A phenylalanine in a surface loop sits at the heart of this site on YqcF, an immunity protein from Bacillus subtilis. Both helices of the starting design, a 63-residue minibinder, lay aromatic side chains against it.

Target sequence: MGVTQENKVIARTVLGAFGGKPKVTKYWDDNKNSSIDILSVSDQPQEGITSYSTLGLSDHSINYEVNGTPLRIEIVAAMESASDIYANVLSTCAFNIINSNFTCAPGVIFKNVISMYDQETDMKHIMFVPPFLWEEDLELLEFSNKNVTWLMALPISEGELQVAEKHGSDYLQDLLESKQIDIFDIKRESVV

Starting binder: KTFNDYTLAERAEVILRQQSIQKLYREEAIKEIAEKKGLSARQQAQVFWRQYRIYARKYGIRY

The predicted pose of the binder on its target:
Amino acid sequence: MGVTQENKVIARTVLGAFGGKPKVTKYWDDNKNSSIDILSVSDQPQEGITSYSTLGLSDHSINYEVNGTPLRIEIVAAMESASDIYANVLSTCAFNIINSNFTCAPGVIFKNVISMYDQETDMKHIMFVPPFLWEEDLELLEFSNKNVTWLMALPISEGELQVAEKHGSDYLQDLLESKQIDIFDIKRESVV
Amino acid sequence: KTFNDYTLAERAEVILRQQSIQKLYREEAIKEIAEKKGLSARQQAQVFWRQYRIYARKYGIRY
């Protein structure tokens, strides 16, 4: 199956932001009906951290349009390289969109996408935020048939989910920022 | 009105508004990182996140 020109541009943009040498791995859903490619770069943005991006998630609708043009996303993340589940977590996030019609936007939370891989983890869920991490900007890409932006997947705990549900995701994001959480540490302590 | 109360069109506009300020907050963050010198990746991420939140509040972007 050939790679679309749009997905080539997406991959080049992501690699420009991450740096380093990419590896691309294909992940399949449980029924092997859908797949998603995940680009990863080891030791970016620093040694011991791996950066990830979906490639081709934006082939799928999230039901957003602006002036008749679909608005779609790819997912990025960075996590300690010792975590062996994070690419799988991202693939699950992607399959929620591809197979289950989930919408996605800053502040949206996908529940239990981490805990399905590690039931003892405190970081159970993924919240999406703008991709603020990398020095090179992940700017909106405008294609003739879609516009593509990025969202970053950020682990949150059960207590943090409850804070967002009670007080809103803006409140949680401000709390996490003010507490200076380690976004690369999937085993970080909950702030609540 | 919170994000959950938005129509699909309103949600798309919020995403584009957030995208439109991205260059602004990142330019401030990059300036601060350059001035401080020697920040780790973790410290740089903290600067970027703080500037993102400052600008989201400044421009009234709510999630």

That phenylalanine is target Phe132. Every structure and binding outcome here is a computed prediction, not a measurement. Each variant is built on, and compared with, the baseline: the best design so far. Changes always refer to the binder.

## Variant 1: Y52F

Binder Tyr52, in helix 2, rests against target Pro130, Phe132 and Gln173 and hydrogen-bonds to Gln173. Does Y52F favour binding or disfavour it?

It slightly disfavours predicted binding, so the baseline stands. The ring keeps its neighbours, but without a hydroxyl it cannot make the hydrogen bond, which probably explains the small cost.

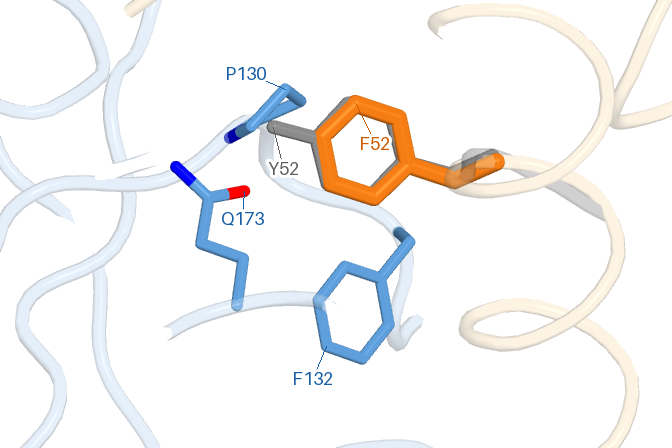
Y52F, with the old side chain gray, the new one orange, and target Pro130, Phe132 and Gln173 blue. In every panel, a dashed line is a polar contact in that particular model; the discussion ignores those that don't recur across predictions.

## Variant 2: R11L+Y52T+Y63N

Binder Arg11, in helix 1, touches target Tyr64, and Tyr52 lies beside target Phe132. The binder's last residue, Tyr63, meets target Pro106 and Asp170. Does this variant gain or lose affinity?

It loses a great deal of predicted affinity. Leu11 still touches target Tyr64, but Thr52 reaches only target Pro130, and binder Asn63 hardly meets target Asp170. Lost aromatic packing is a likely cause, though no single change can be blamed.

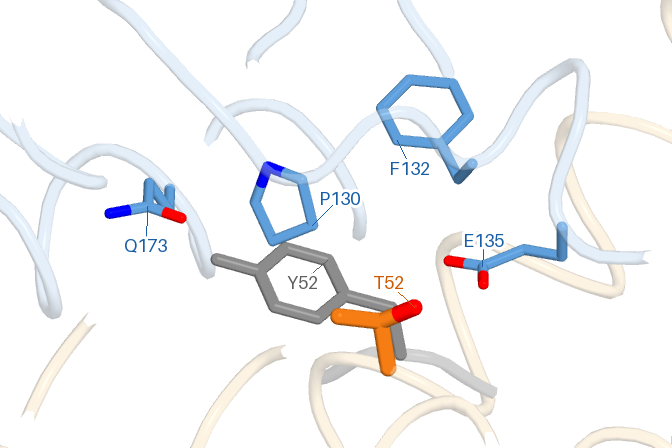
Y52T beside target Pro130, Phe132, Glu135 and Gln173.

## Variant 3: W49F

Binder Trp49, in helix 2, sits among target Phe132, Leu154, Leu176, Glu177, Ile181 and Ile183. Would you keep W49F or drop it?

Keep it; predicted binding improves, and this becomes the baseline. Phe49 gives up target Leu154 and Ile183 but holds the rest, while binder Ala45 gains target Phe184. Perhaps the smaller ring lets the helix settle more comfortably against this largely hydrophobic pocket.

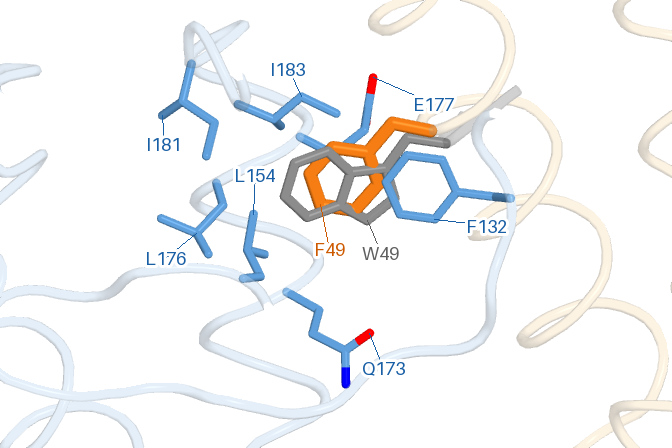
W49F among target Phe132, Leu154, Leu176, Glu177, Ile181 and Ile183.

## Variant 4: L16I

Binder Leu16, in helix 1, covers target Val66, Leu71 and Leu140. If the baseline acquires L16I, which way does binding move?

Probably nowhere; the prediction stays about flat, and Leu16 remains. Isoleucine reaches the same residues, suggesting that this greasy patch accepts either branching pattern.

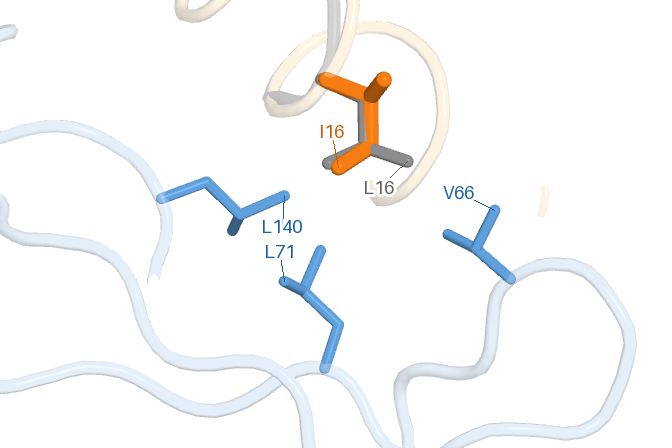
L16I against target Val66, Leu71 and Leu140.

## Variant 5: Y52H

Binder Tyr52 offers its ring to target Pro130 and Phe132 and its hydroxyl to target Gln173. Does Y52H help binding or hinder it?

It probably hinders modelled binding, so tyrosine stays. Histidine keeps those ring contacts and a hydrogen bond to Gln173, but no longer packs against that glutamine. A smaller, more polar ring may fill the space less well.

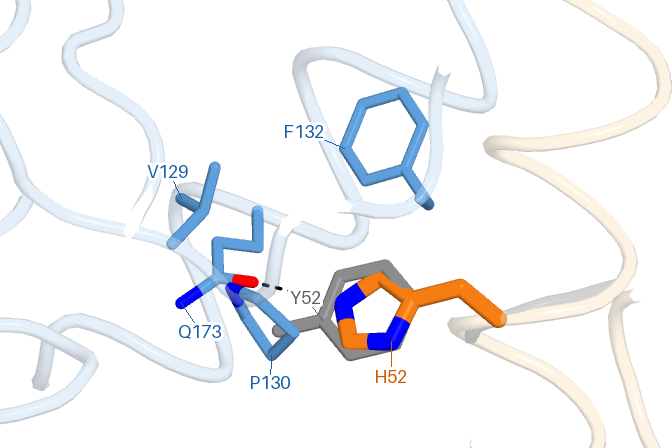
Y52H with target Val129, Pro130, Phe132 and Gln173.

## Variant 6: L8I+K23R+F48L

In binder helix 1, Leu8 touches target Tyr64 and Lys23 grazes target Asp137. In helix 2, Phe48 lies on target Phe132, Leu133 and Glu135. Can you tell whether this variant gains or loses affinity?

It probably loses predicted affinity and is set aside. Ile8 keeps its partner and Arg23 forms a salt bridge with target Glu139, but Leu48 retains only target Leu133. Losing the ring's broad contact may outweigh the new charge pair.

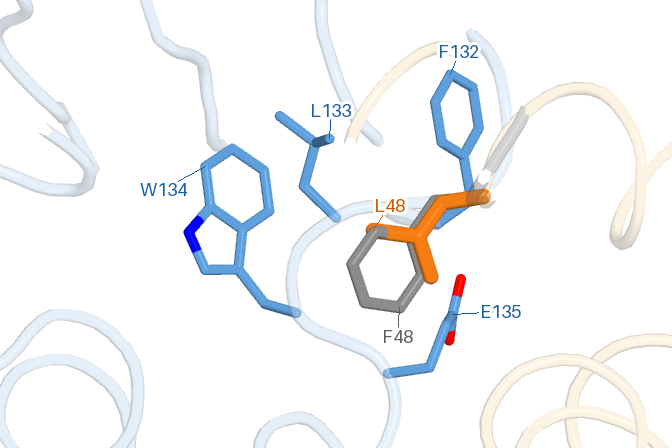
F48L beside target Phe132, Leu133, Trp134 and Glu135.

## Variant 7: A12I+Q19R+Y25W

Along binder helix 1, Ala12 touches target Tyr64, Gln19 hydrogen-bonds to target Thr149 and the Leu138 backbone, and Tyr25 meets target Phe132. Would you keep these larger side chains or drop them?

Drop them; predicted binding suffers. Ile12 adds target Ala105, Arg19 trades the Thr149 bond for a salt bridge to target Glu139, and Trp25 stays on Phe132. Binder Leu8 and Arg11 lose target Tyr64, so the added bulk may displace the helix.

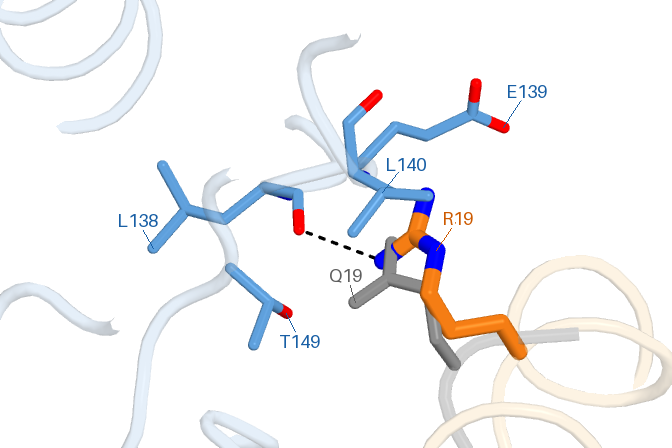
Q19R with target Leu138, Glu139, Leu140 and Thr149.

## Variant 8: K23H

Binder Lys23 only brushes target Asp137. Suppose the baseline takes on K23H: where does binding go?

Most likely nowhere; computed binding is about level, and Lys23 stays. Histidine makes equally slight contact, which suggests that neither side chain contributes much here.

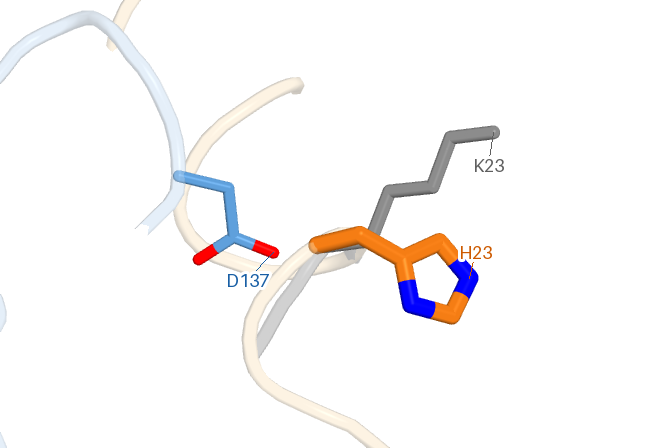
K23H near target Asp137.

## Variant 9: R42L+F48D+Y52F

In binder helix 2, Arg42 forms a salt bridge with target Asp182 and leans on target Phe184, while Phe48 and Tyr52 both touch target Phe132. Do these changes favour binding or disfavour it?

They strongly disfavour predicted binding and are dropped. The binder cannot be placed reliably, so there are no new contacts to read. Y52F alone costs little, which points to removing the salt bridge, putting a charge beside Phe132, or the combination.

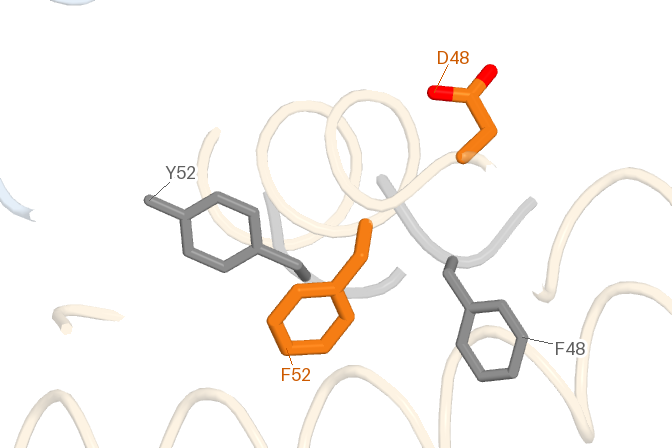
Y52F and F48D, with the old binder overlaid on the new pose.

## Variant 10: T2D+F3V+R26K

In the binder's opening loop, Thr2 has no steady partner and Phe3 touches target Ala105. Arg26, in helix 1, pairs with target Asp137 and hydrogen-bonds to the backbone of target Trp134, Glu135 and Glu136. Is affinity gained or lost?

Predicted affinity is gained, and all three changes enter the baseline. Asp2 hydrogen-bonds to the backbone of target Ser169, and Val3 sits against target Gly107 and Val108. Lys26 gives up the salt bridge but bonds to the backbone of target Pro131, Trp134 and Glu136 and touches Phe132. Its compact ammonium group may suit this loop's carbonyls, though the gain could equally come from the opening loop.

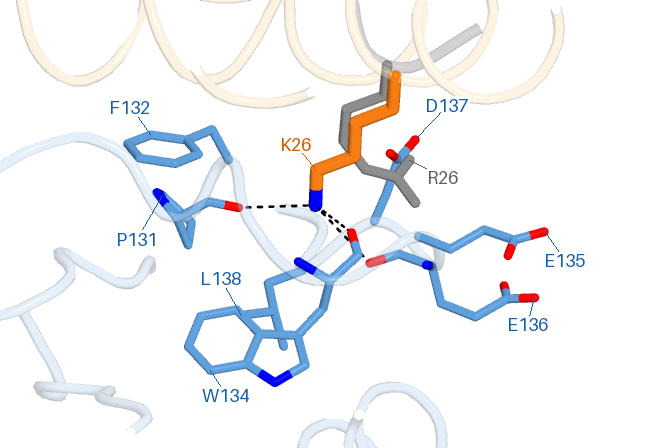
R26K at the target loop running from Pro131 to Leu138.

## Variant 11: L8F+A45L+R53L

Binder Leu8 touches target Asn63 and Tyr64. In helix 2, Ala45 meets target Ile183 and Phe184, and Arg53 forms salt bridges with target Asp170 and Asp174. Is this a variant to keep or to drop?

One to drop; modelled binding weakens. Phe8 adds target Thr103, and Leu45 exchanges target Ile183 for Pro45, Gln46 and Leu133. Leu53 still lies against target Gln173 and Glu177 but cannot pair with the acids. Crowding at position 45 or a greasy group on an acidic surface could be responsible.

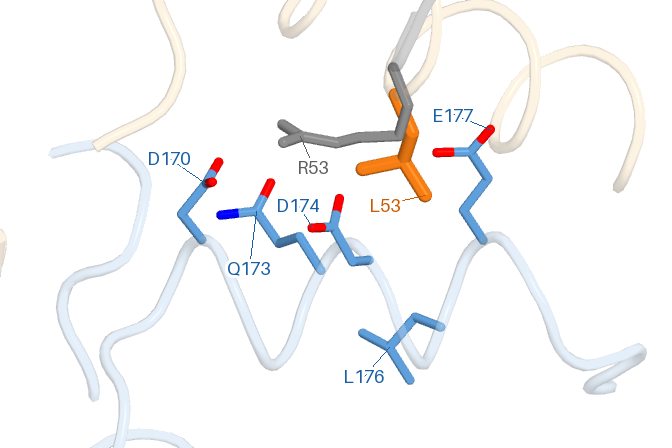
R53L beside target Asp170, Gln173, Asp174 and Glu177.

## Variant 12: Y52I

Binder Tyr52 still spans target Pro130 and Phe132 and bonds to target Gln173. With Y52I in the baseline, which direction would binding take?

Sharply downward, the prediction says, so Tyr52 stays. No dependable bound arrangement emerges. Since phenylalanine costs little, histidine probably costs something and threonine appears in a much poorer variant, this position seems to need a flat ring.

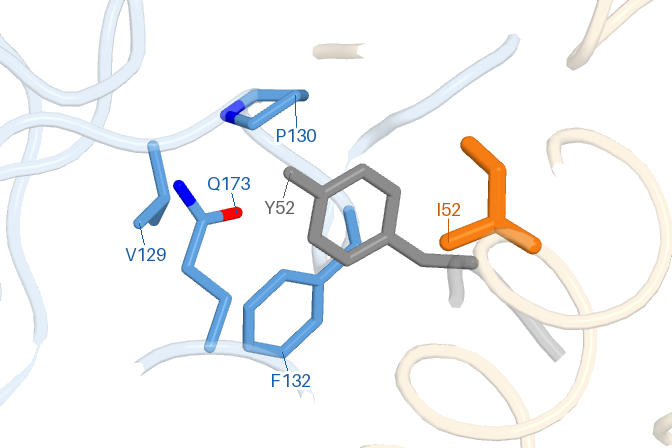
Y52I with target Val129, Pro130, Phe132 and Gln173.

## Variant 13: L8T+R42K+F49V

Binder Leu8 contacts target Asn63 and Tyr64, Arg42 pairs with target Asp182, and Phe49 nestles among target Phe132, Leu176, Glu177 and Ile181. Does this set work for binding or against it?

Heavily against predicted binding, and it is discarded. The placement is too uncertain for contacts to explain why. Valine may underfill the pocket at position 49, but the other changes could share the blame.

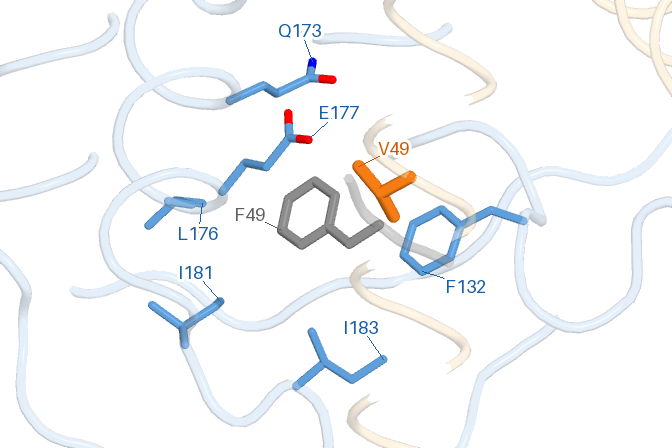
F49V among target Phe132, Leu176, Glu177 and Ile181.

## Variant 14: L8W+A45M+R62F

Binder Leu8 lies on target Asn63 and Tyr64, and Ala45 on target Ile183 and Phe184. Arg62, in the binder's tail, forms a salt bridge with target Asp170. Does the variant gain affinity or lose it?

Neither; predicted affinity is about unchanged, and the baseline holds. Trp8 keeps the same partners, Met45 touches target Leu133 and Phe184, and Phe62 meets Asp170 without a charge pair. These positions seem tolerant, unless gains and losses cancel.

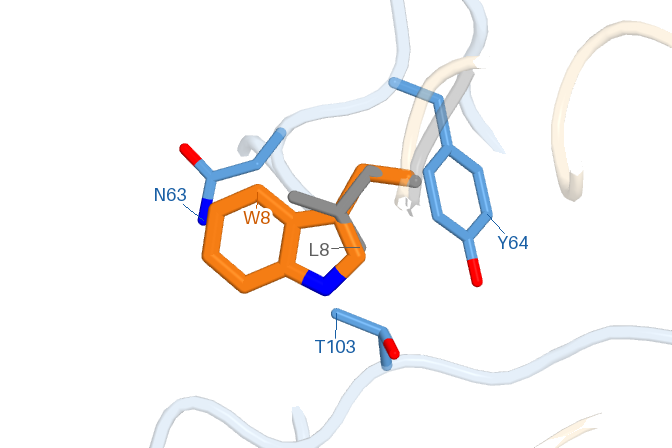
L8W beside target Asn63, Tyr64 and Thr103.

## Variant 15: R53N

Binder Arg53 pairs with target Asp170 and Asp174 and rests on target Gln173 and Glu177. Would you take R53N or leave it?

Either way; expected binding hardly shifts, and Arg53 remains. Asparagine loses the salt bridges but hydrogen-bonds to the Gln173 backbone and touches Glu177. The charge pairs may be worth little in competition with water, so their loss alone is unlikely to explain variant 11.

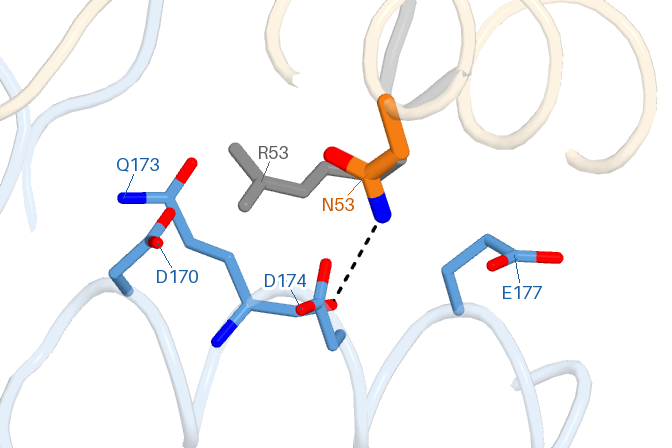
R53N with target Asp170, Gln173, Asp174 and Glu177.

## Variant 16: R11Y+Q22L+A41I

In binder helix 1, Arg11 hydrogen-bonds to target Thr103, and Gln22 to the backbone of target Leu138. Ala41, in helix 2, touches target Gln46. If the baseline acquires these changes, where does binding head?

Downward, in the model, so the baseline stays. Tyr11 and Leu22 keep touching those partners but lose the hydrogen bonds, while Ile41 adds target Pro45 and Phe184. Binder Asp2 and Val3 also lose their contacts. These losses plausibly outweigh the extra packing.

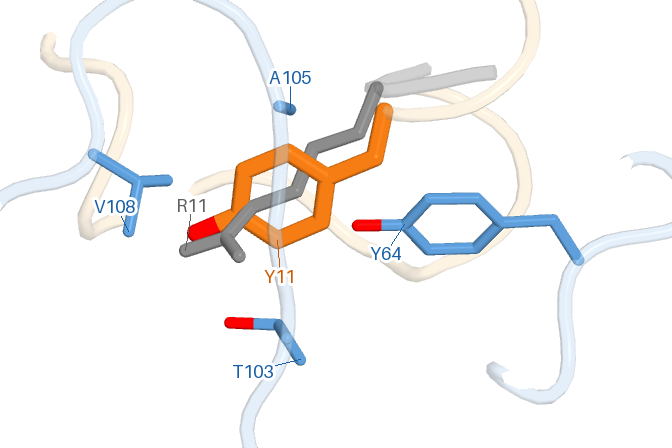
R11Y near target Tyr64, Thr103, Ala105 and Val108.

## Variant 17: A41I+R57K+R62S

Binder Ala41 touches target Gln46. Arg57, in helix 2, pairs with target Asp174, and Arg62 with target Asp170. Does this combination favour binding or disfavour it?

It slightly favours predicted binding and becomes the baseline. Ile41 spreads over target Pro45, Gln46, Ile49 and Phe184, Lys57 preserves the salt bridge, and Ser62 scarcely reaches Asp170. The added hydrophobic contact is a plausible source of the gain, although A41I is not isolated here and also appears in the poorer variant 16.

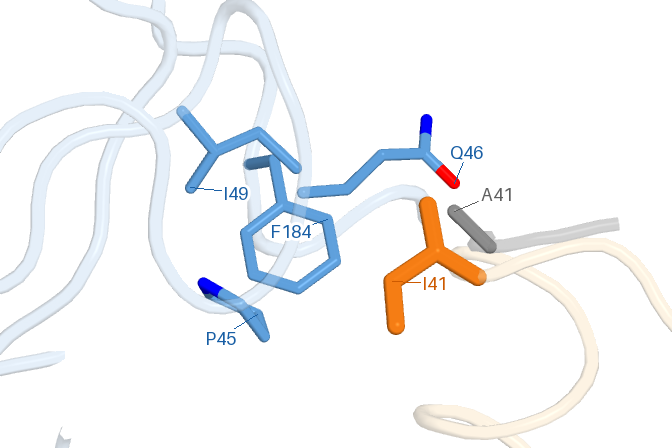
A41I among target Pro45, Gln46, Ile49 and Phe184.

## Variant 18: Q18L

Binder Gln18, in helix 1, rests on target Pro130. Will Q18L raise affinity or lower it?

Neither; computed affinity is about the same, and Gln18 stays. Leucine adds target Pro106, while binder Asp2 loses its bond to target Ser169. The two effects may offset each other.

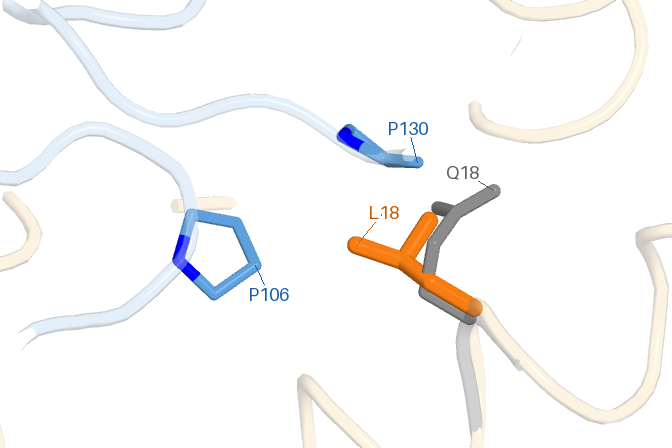
Q18L with target Pro106 and Pro130.

## What this target wants

The best design overall is variant 17, which carries T2D+F3V+R26K+A41I+W49F+R57K+R62S and is predicted to bind far better than the start.

Final binder: KDVNDYTLAERAEVILRQQSIQKLYKEEAIKEIAEKKGLSIRQQAQVFFRQYRIYAKKYGISY

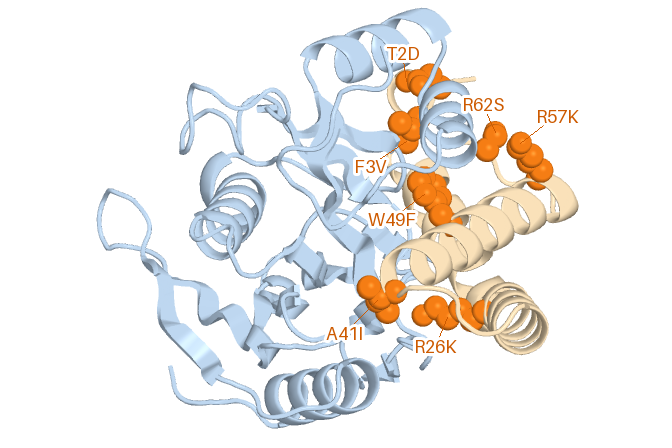
The final complex, with the target pale blue, the binder pale orange and side chains that differ from the start as orange spheres.

The predictions favour a cluster of rings around target Phe132, supplied by binder positions 25, 48, 49 and 52. The clearest preferences are tyrosine at 52, offering both a ring and a hydrogen bond, and phenylalanine over tryptophan at 49. Support for Phe48 comes only from combined changes.

Around that core, the favoured binder lays aliphatic side chains at 15 and 16 against target Leu71 and its neighbours, offers hydrogen-bond donors at 22 and 26 to the target's loop backbone, and pairs Arg42 with target Asp182. Binder Asp2, Val3 and Lys26 are favoured as a group, as, more slightly, are Ile41, Lys57 and Ser62. Positions 16, 18, 23 and 53 each accept the single change tried.

Above all, the predictions argue against trading the central rings for small, branched or charged side chains. They also caution against adding bulk along helix 1 or stripping its hydrogen bonds. Extra contacts and salt bridges do not by themselves ensure better predicted binding.